# Antibody mutations at the surface of a Knr4/Smi1-like protein

This site asks a binder to solve several chemical problems at once. Acidic side chains and the exposed backbone of a glycine-rich loop lie beside hydrophobic residues, so covering the greasy surface risks stripping water from polar groups that then need new partners.

The target is a Knr4/Smi1-like domain-containing protein from Flavobacterium: MTKDLVNLTVKYSFPKRDLKSSIEIADIESYSNLKLPEDYVYYLENYFGFDQFIGVEFIKLWSLEEIIEANESYNIVNELQQTIGIGSNGSGEFIGIEFDENENIKIILSPFIDLDSKYNIEIGSSFTDFLIRLDNGVDWF

The starting binder is an antibody Fv: VH: QVQLVQSGAEVKKPGASVKVSCKASGYPFISYGVHWVRQAPGQGLEWMGYIYSRFGLTKYNEKFKGKATMTSDTSASTAYMELSSLRSDDTAVYYCARETTDNLGMAYWGQGTTVTVSS VL: DIVMTQSPSTLSASVGDRVTITCKASQSIIKQVAWYQQKPGKAPKLLISDTSKLESGVPSRFSGSGSGTEFTLTISSLQPDDFATYFCQQNLYPPATFGQGTKLEIK

Modelled complex:
């Protein structure tokens, strides 16, 4: 499961975290009232963000230190039900994790300009799957 | 290299309509909102609305509903704003602008299109 | 609609002065304030977004601060190129609204 994620982080040279953060996973989970998926937690704990192309799409993934502030600035957690932003596509859309009532998740792309879950586009069934799709050359639309 | 180039100045009579174009280059057009902002002579800036082509979104400032119609042609990377039933108080400079990557402001602006409505 | 009230409406200053322009929102907009500079006959230019984020290519003498309902644009040492009209804008709650502008004039 995490082998695919580790392989992708090596392939794309994700910036390794070399300093402990004053922000912990529990702080994000308390802020959002959401339990973050394990593969995404692995990314947050081991890497300090990411911003480059994977396949045909550009992504920016926020670091552990950026998550709360970014979600506050963009008003994502406040305006959307069961959704936390985790990055952007370097354009007018954010990347997020959307949870259903049973705590199943999907990775979504949605416009910054109008926060409404009806615009959410599924781009992965997990954080790892989202990265695999990009590595395989899948585009958003 | 982002550029927004607007159509030229227009002089119109009351009751006519005008369609202003805004041709974008240097970025993926459908991935950003295009905003329209007007500035009446000697006045401040008024947000009119936006069009965001990827999701088929338009939003109008309520003040301009029925007055302005915003459309786009994604194959030409061009946004349009049509003003109908022109009156003398529609005389203004009309700007198109592209938002920042995260919609925190209007980062790139067209040169403006002066619309003069005279009777 | 959220009303953005700038003060002062006109400000006279000399090269080298420190100037401050204030913008007050009629309700909290958290920190979603942008500042623009406009010279006669030209389109506005974005200086600062998200209260304090300096846009690329904008000189470091420009800074922004504030939260909630009160926000400031500061120019630490005026240069000749800074004489212009300045606008604040909120973009959190539609419709986006601008302040009425502050004209910064040479003394």
């Amino acid at each position: 499961m995490t082998k695919d994620l580790v392989n992708l982080t090596v392939k794309y040279s994700f910036p390794k975290r070399d300093l402990k953060s004053s922000i912990e996973i529990a702080d994000i989970e308390s802020y959002s009232n959401l339990k973050l998926p394990e593969d995404y937690v692995y990314y947050l704990e081991n890497y300090f963000g990411f911003d480059q192309f994977i396949g045909v799409e550009f992504i920016k993934l926020w670091s552990l230190e950026e998550i709360i502030e970014a979600n506050e600035s963009y008003n994502i957690v406040n305006e959307l039900q069961q959704t936390i932003g985790i990055g952007s596509n370097g354009s007018g859309e954010f990347i997020g994790i959307e949870f259903d009532e049973n705590e199943n998740i999907k990775i979504i792309l949605s416009p910054f300009i109008d926060l409404d879950s009806k615009y959410n586009i599924e781009i992965g069934s997990s954080f790892t799957d989202f990265l695999i799709r990009l590595d395989n050359g899948v585009d958003w639309f | 290299q982002v550029q927004l180039v607007q159509s030229g100045a227009e002089v119109k009579k009351p009751g006519a309509s005008v369609k202003v174009s805004c041709k974008a280059s240097g970025y993926p057009f459908i991935s950003y909102g295009v905003h329209w902002v007007r500035q009446a002579p000697g006045q401040g800036l008024e947000w009119m609305g936006y069009i965001y082509s990827r999701f088929g979104l338009t939003k109008y400032n309520e003040k301009f509903k029925g007055k302005a119609t915003m459309t786009s042609d994604t194959s030409a990377s061009t946004a349009y704003m049509e003003l109908s039933s022109l009156r003398s108080d529609d005389t203004a400079v009309y700007y198109c602008a592209r938002e920042t990557t995260d919609n925190l402001g209007m980062a790139y602006w067209g040169q403006g299109t002066t619309v003069t409505v005279s009777s | 609609d959220i009303v953005m009230t700038q003060s002062p409406s006109t400000l006279s200053a000399s090269v080298g002065d420190r100037v401050t322009i204030t913008c007050k929102a009629s309700q909290s907009i958290i920190k979603q304030v942008a500042w623009y500079q406009q010279k006669p006959g030209k389109a506005p230019k974005l200086l600062i977004s998200d209260t304090s984020k300096l846009e690329s290519g904008v000189p470091s003498r420009f800074s922004g601060s504030g939260s909630g309902t009160e926000f400031t644009l500061t120019i630490s040492s005026l240069q000749p190129d800074d004489f212009a009209t300045y606008f604040c804008q909120q973009n959190l709650y539609p419709p986006a609204t601008f302040g009425q502008g502050t004209k910064l004039e040479i003394k």

All structures and binding effects here are computed predictions, and none is measured. Binder residues carry HC (heavy chain) or LC (light chain), and all others belong to the target. Numbering is sequential along each chain. Each mutant is compared with the parent sequence, meaning the best design so far.

## HC p.Tyr52Asp

Q: True or false: HC p.Tyr52Asp would boost affinity for the target.

A: False; predicted affinity falls sharply. In the parent sequence, HC Tyr52 in CDR-H2 hydrogen-bonds to target Glu93 and the Gly92 backbone, and rests against Ile113. The mutant cannot be placed reliably on the target, perhaps because its new carboxylate repels Glu93.

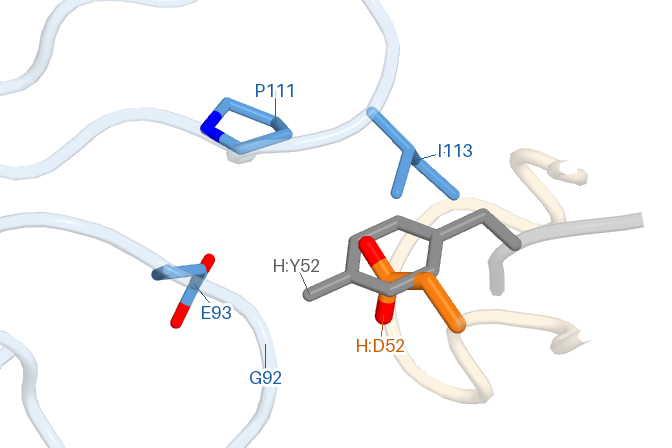
HC p.Tyr52Asp is shown with the old side chain gray, the new one orange, and target Gly92, Glu93, Pro111 and Ile113 blue. Here and below, any dashes link polar atoms that lie close in one sampled model; the text counts only contacts that most of the models share.

## HC p.Tyr32Phe, p.Tyr50His and p.Tyr52Glu

Q: Does the mutant combining HC p.Tyr32Phe, p.Tyr50His and p.Tyr52Glu lose affinity?

A: Yes, much of the predicted affinity is lost, and no dependable binding geometry emerges. In the parent sequence, HC Tyr32 in CDR-H1 hydrogen-bonds to the target Gly90 backbone, while HC Tyr50 in CDR-H2 leans on Ile113. Phenylalanine lacks the hydroxyl, histidine is smaller and more polar, and glutamate again brings an acid near Glu93. Their individual effects cannot be separated.

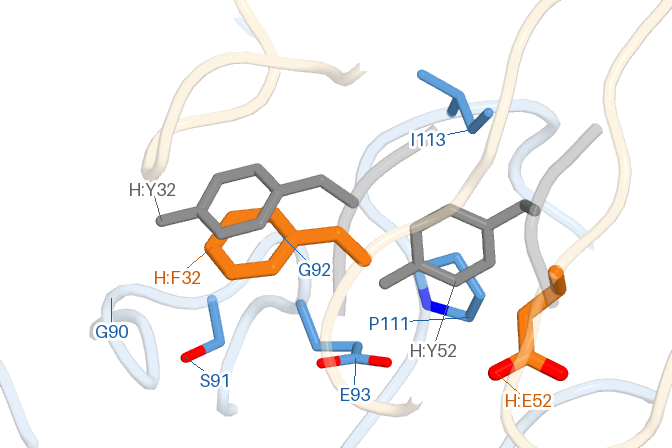
HC p.Tyr52Glu and p.Tyr32Phe appear with target Gly90, Ser91, Glu93 and Ile113.

## HC p.Tyr52Thr

Q: A short answer, please: what is the expected effect of HC p.Tyr52Thr?

A: It is expected to diminish binding greatly. Threonine replaces the ring beside target Glu93 and Ile113 with a short, uncharged, beta-branched side chain. Branching may suit this loop poorly, but the modelled complex is too uncertain to show a cause.

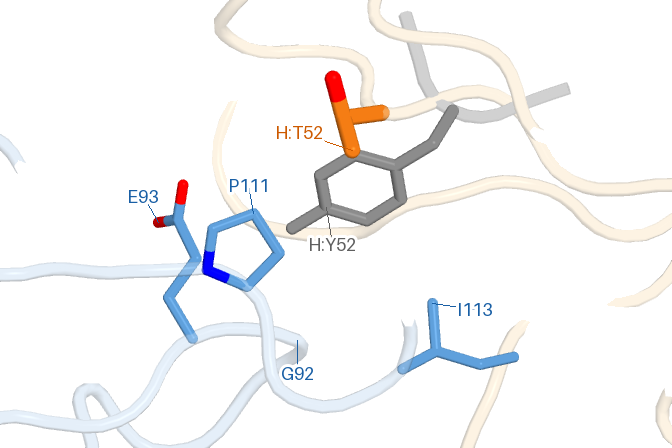
HC p.Tyr52Thr is drawn with target Gly92, Glu93, Pro111 and Ile113.

## HC p.Arg54Trp

Q: How does HC p.Arg54Trp change binding?

A: It erodes predicted binding. HC Arg54 in CDR-H2 forms a salt bridge with target Glu93 and lies against Phe141. The mutant has no trustworthy placement, plausibly because tryptophan cannot supply the positive charge.

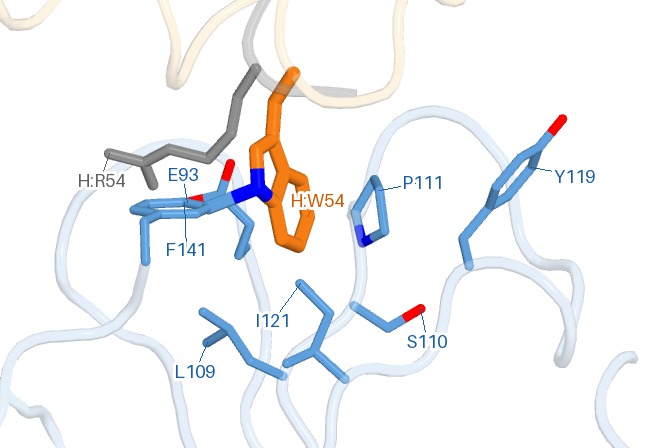
HC p.Arg54Trp appears with target Glu93, Tyr119, Ile121 and Phe141.

## HC p.Arg54Phe

Q: True or false: HC p.Arg54Phe would raise affinity.

A: False; computed affinity goes down, and the binding geometry is again uncertain. Two different aromatic rings now fall short, suggesting that pairing with target Glu93 matters more than offering Phe141 a hydrophobic neighbour. The parent sequence is still the starting design.

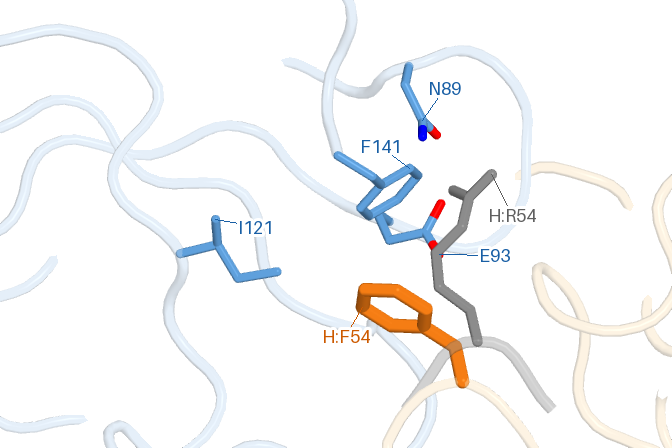
HC p.Arg54Phe is shown with target Asn89, Glu93, Ile121 and Phe141.

## HC p.Thr101Pro with LC p.Leu92Gln and p.Tyr93His

Q: Does combining HC p.Thr101Pro with LC p.Leu92Gln and p.Tyr93His cost affinity?

A: No, the mutant gains predicted affinity, and all three mutations enter the parent sequence. In CDR-H3, HC Thr101 only grazes the target, whereas proline settles against Gly90. In CDR-L3, LC Gln92 trades leucine's contact with Asn75 for a hydrogen bond to the Ser73 backbone. LC position 93 makes no lasting contact with either side chain.

Elsewhere, HC Lys59 meets Asp114, and HC Asp102 gains hydrogen bonds to Tyr74 and Ser88. This mutant alone cannot assign the credit.

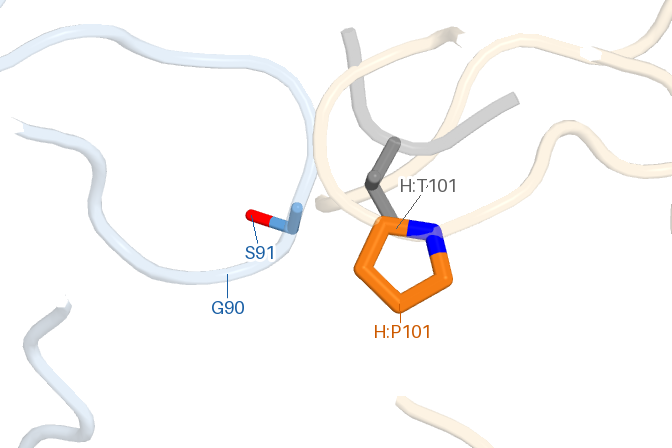
HC p.Thr101Pro is drawn with target Gly90 and Ser91.

## HC p.Asp102Glu

Q: Briefly, what effect is expected from HC p.Asp102Glu?

A: Essentially no effect on binding is expected. HC Asp102 in CDR-H3 hydrogen-bonds to target Ser88, touches Phe112, and uses its backbone to bond with Tyr74 and Ser91. The longer glutamate forms a salt bridge with Lys60 but loses the Tyr74 bond, changes that may cancel. Aspartate stays.

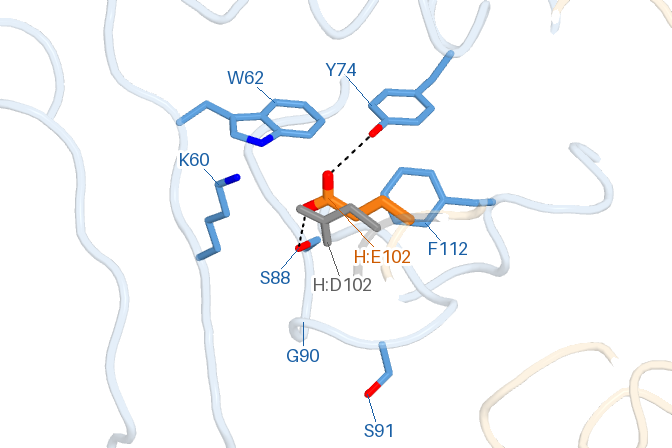
HC p.Asp102Glu appears with target Lys60, Tyr74, Ser88, Ser91 and Phe112.

## HC p.Asp102Asn

Q: Explain briefly how HC p.Asp102Asn changes binding.

A: It leaves modelled binding about as is, and is not kept. Asparagine hydrogen-bonds to target Tyr74 and lies against its ring, retaining the Ser91 and Phe112 contacts but not the Ser88 bond. Contacts elsewhere are both gained and lost. A negative charge appears dispensable here.

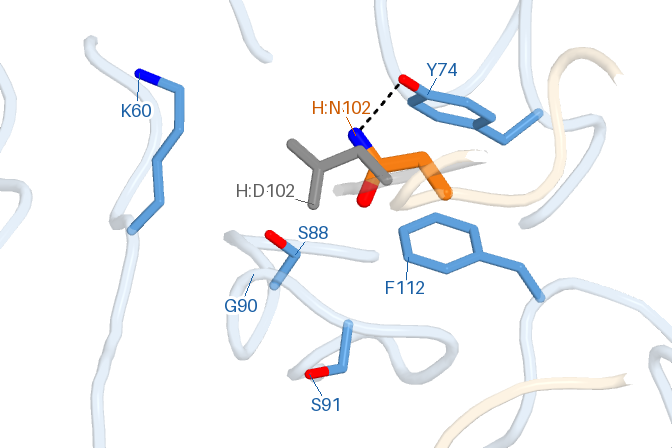
HC p.Asp102Asn is shown with target Tyr74, Ser88, Ser91 and Phe112.

## HC p.Pro28Thr

Q: True or false: HC p.Pro28Thr would boost affinity.

A: True, predicted affinity goes up, and the mutation joins the parent sequence. Neither residue at this CDR-H1 position touches the target consistently, so contacts do not explain the gain.

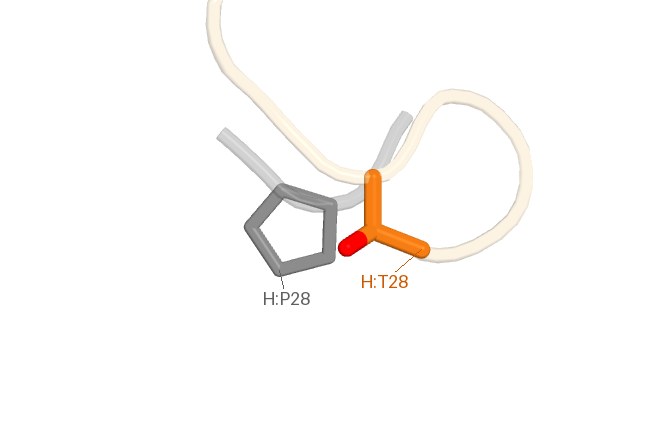
HC p.Pro28Thr is shown with no target residue close enough to draw.

## LC p.Gln92Leu

Q: Does the LC p.Gln92Leu mutant lose affinity?

A: Yes, computed affinity drops, so glutamine stays. Restoring leucine recovers the contact with target Asn75 but gives up the hydrogen bond to the Ser73 backbone. HC Tyr32 also loses its bond to Gly90. This reversal isolates one of the earlier combined mutations and suggests that a polar partner suits this end of the target helix.

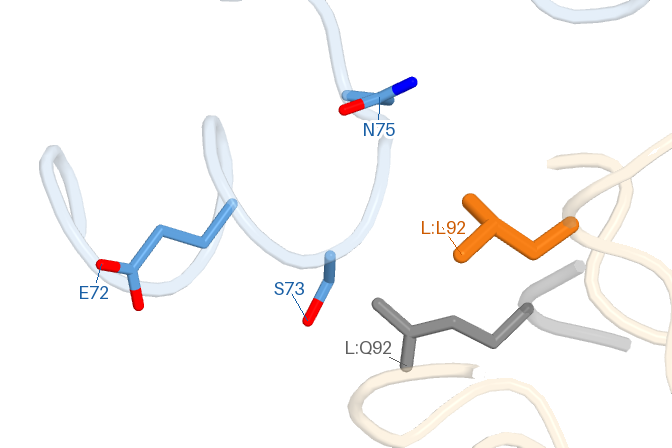
LC p.Gln92Leu is drawn with target Glu72, Ser73 and Asn75.

## LC p.Lys31Arg

Q: In short, what is the expected effect of LC p.Lys31Arg?

A: It is expected to enhance binding, and is carried forward. LC Lys31 in CDR-L1 touches target Ser73 and forms a salt bridge with Glu69. Arginine lies along Glu69, Ala70 and Ser73 without that bridge in this model, while LC Ile30 also reaches Ser73. Broader coverage of the helix may explain the gain.

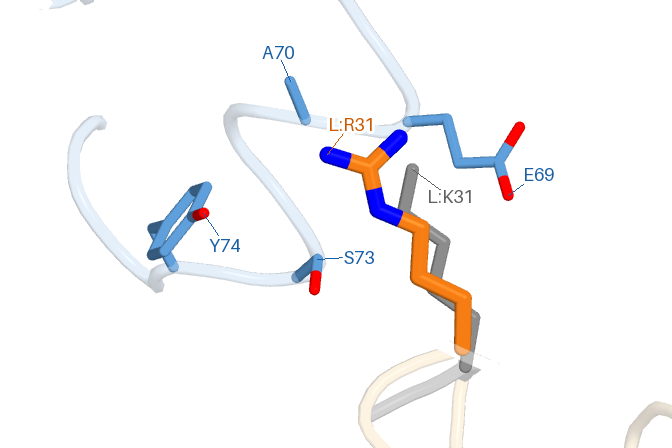
LC p.Lys31Arg appears with target Glu69, Ala70, Ser73 and Tyr74.

## HC p.Glu99Ile

Q: How does HC p.Glu99Ile alter binding?

A: It weakens predicted binding, so glutamate stays. HC Glu99 in CDR-H3 only brushes target Gly92 and Ile113, and isoleucine makes no persistent contact. Although LC Arg31 gains a salt bridge with Glu69, HC Asp102 loses its hold on Ser91 and Phe112. Glutamate may therefore help position its own loop.

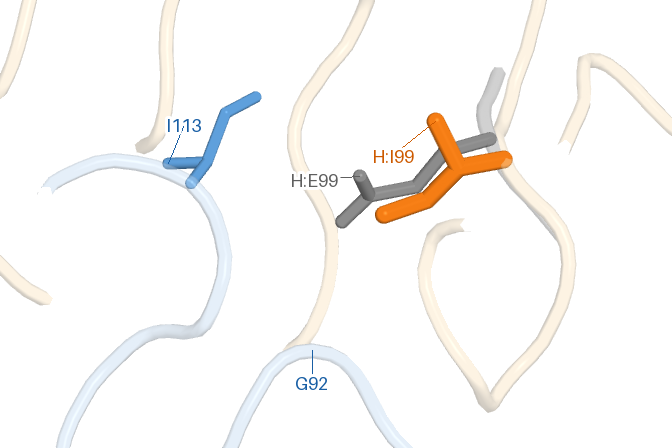
HC p.Glu99Ile is shown with target Gly92 and Ile113.

## HC p.Asp102Tyr

Q: True or false: HC p.Asp102Tyr would increase affinity.

A: False; modelled affinity falls steeply, and aspartate remains. Tyrosine keeps the bonds to target Ser88 and Ser91, but the Tyr74 hydrogen bond gives way to packing. HC Pro101 loses contact with Gly90, HC Leu57 with Asp114, and HC Tyr50 its bond to the Ile113 backbone. Since glutamate and asparagine are tolerated, the ring's bulk may be disturbing the surrounding fit.

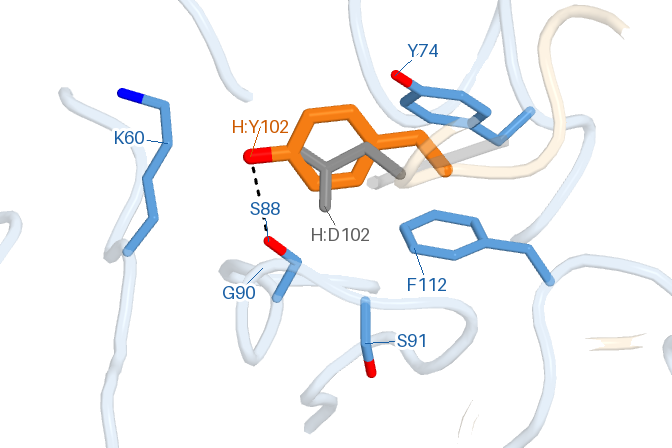
HC p.Asp102Tyr is drawn with target Tyr74, Ser88, Gly90, Ser91 and Phe112.

## HC p.Tyr52Ser

Q: Does the HC p.Tyr52Ser mutant lose affinity?

A: No, it gains greatly in predicted affinity and becomes the parent sequence. Serine gives up tyrosine's packing against target Gly92, Pro111 and Ile113, and only skims Glu93. Nearby, HC Phe55 adds contacts with Leu109 and Ser110, and HC Ser31 shifts its backbone bond from Gly92 to Ser91. HC Tyr32 and HC Tyr50 lose hydrogen bonds.

A small, neutral, unbranched residue may let CDR-H2 settle more snugly. Aspartate, glutamate and threonine each miss part of that description, although their earlier parent sequence makes the comparison imperfect.

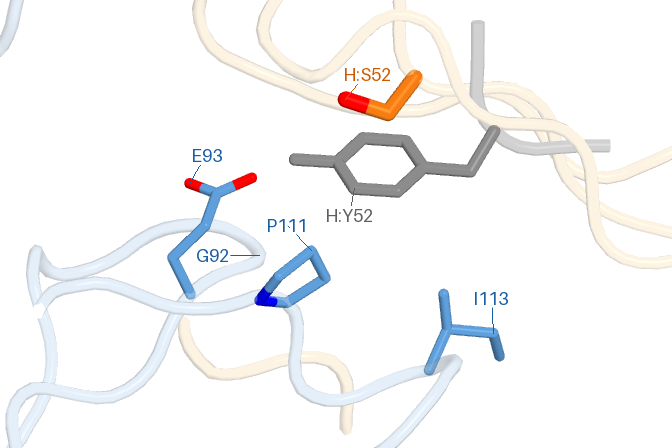
HC p.Tyr52Ser appears with target Gly92, Glu93, Pro111 and Ile113.

## What this target wants from a binder

The best design carries HC p.Pro28Thr, p.Tyr52Ser and p.Thr101Pro with LC p.Lys31Arg, p.Leu92Gln and p.Tyr93His. Its interface is modelled with confidence, and its predicted binding far exceeds that of the start.

Its sequence is: VH: QVQLVQSGAEVKKPGASVKVSCKASGYTFISYGVHWVRQAPGQGLEWMGYISSRFGLTKYNEKFKGKATMTSDTSASTAYMELSSLRSDDTAVYYCARETPDNLGMAYWGQGTTVTVSS VL: DIVMTQSPSTLSASVGDRVTITCKASQSIIRQVAWYQQKPGKAPKLLISDTSKLESGVPSRFSGSGSGTEFTLTISSLQPDDFATYFCQQNQHPPATFGQGTKLEIK

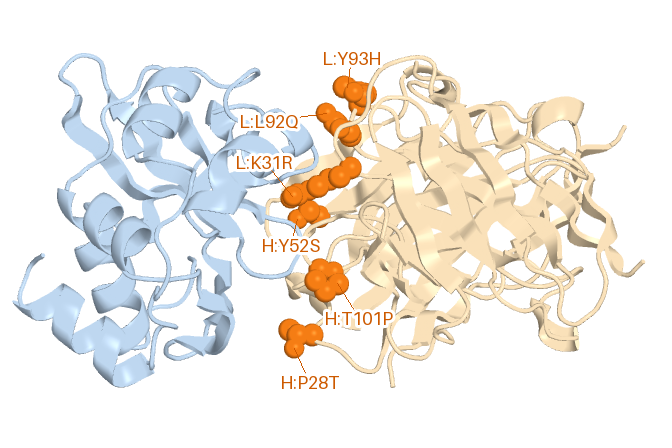
The whole complex shows the target in pale blue and the binder in pale orange, with side chains that differ from the start as orange spheres.

The predictions favor an aromatic HC Phe55 on the hydrophobic patch formed by target Leu109, Pro111, Tyr119, Ile121 and Phe141, although no mutant tests that position. Positive side chains meet the target's acids: HC Arg54 pairs with Glu93, HC Lys59 with Asp114, and LC Arg31 with Glu69.

They also favor hydrogen-bonding partners for the target backbone, with LC Gln92 at the helix and HC Glu99 at the glycine-rich loop. HC position 102 suits a modestly sized polar residue, HC position 52 does best with serine, and HC position 28 prefers threonine to proline.

The changes to avoid are acids or threonine at HC 52, aromatic replacements at HC 54, isoleucine at HC 99, tyrosine at HC 102 and leucine at LC 92.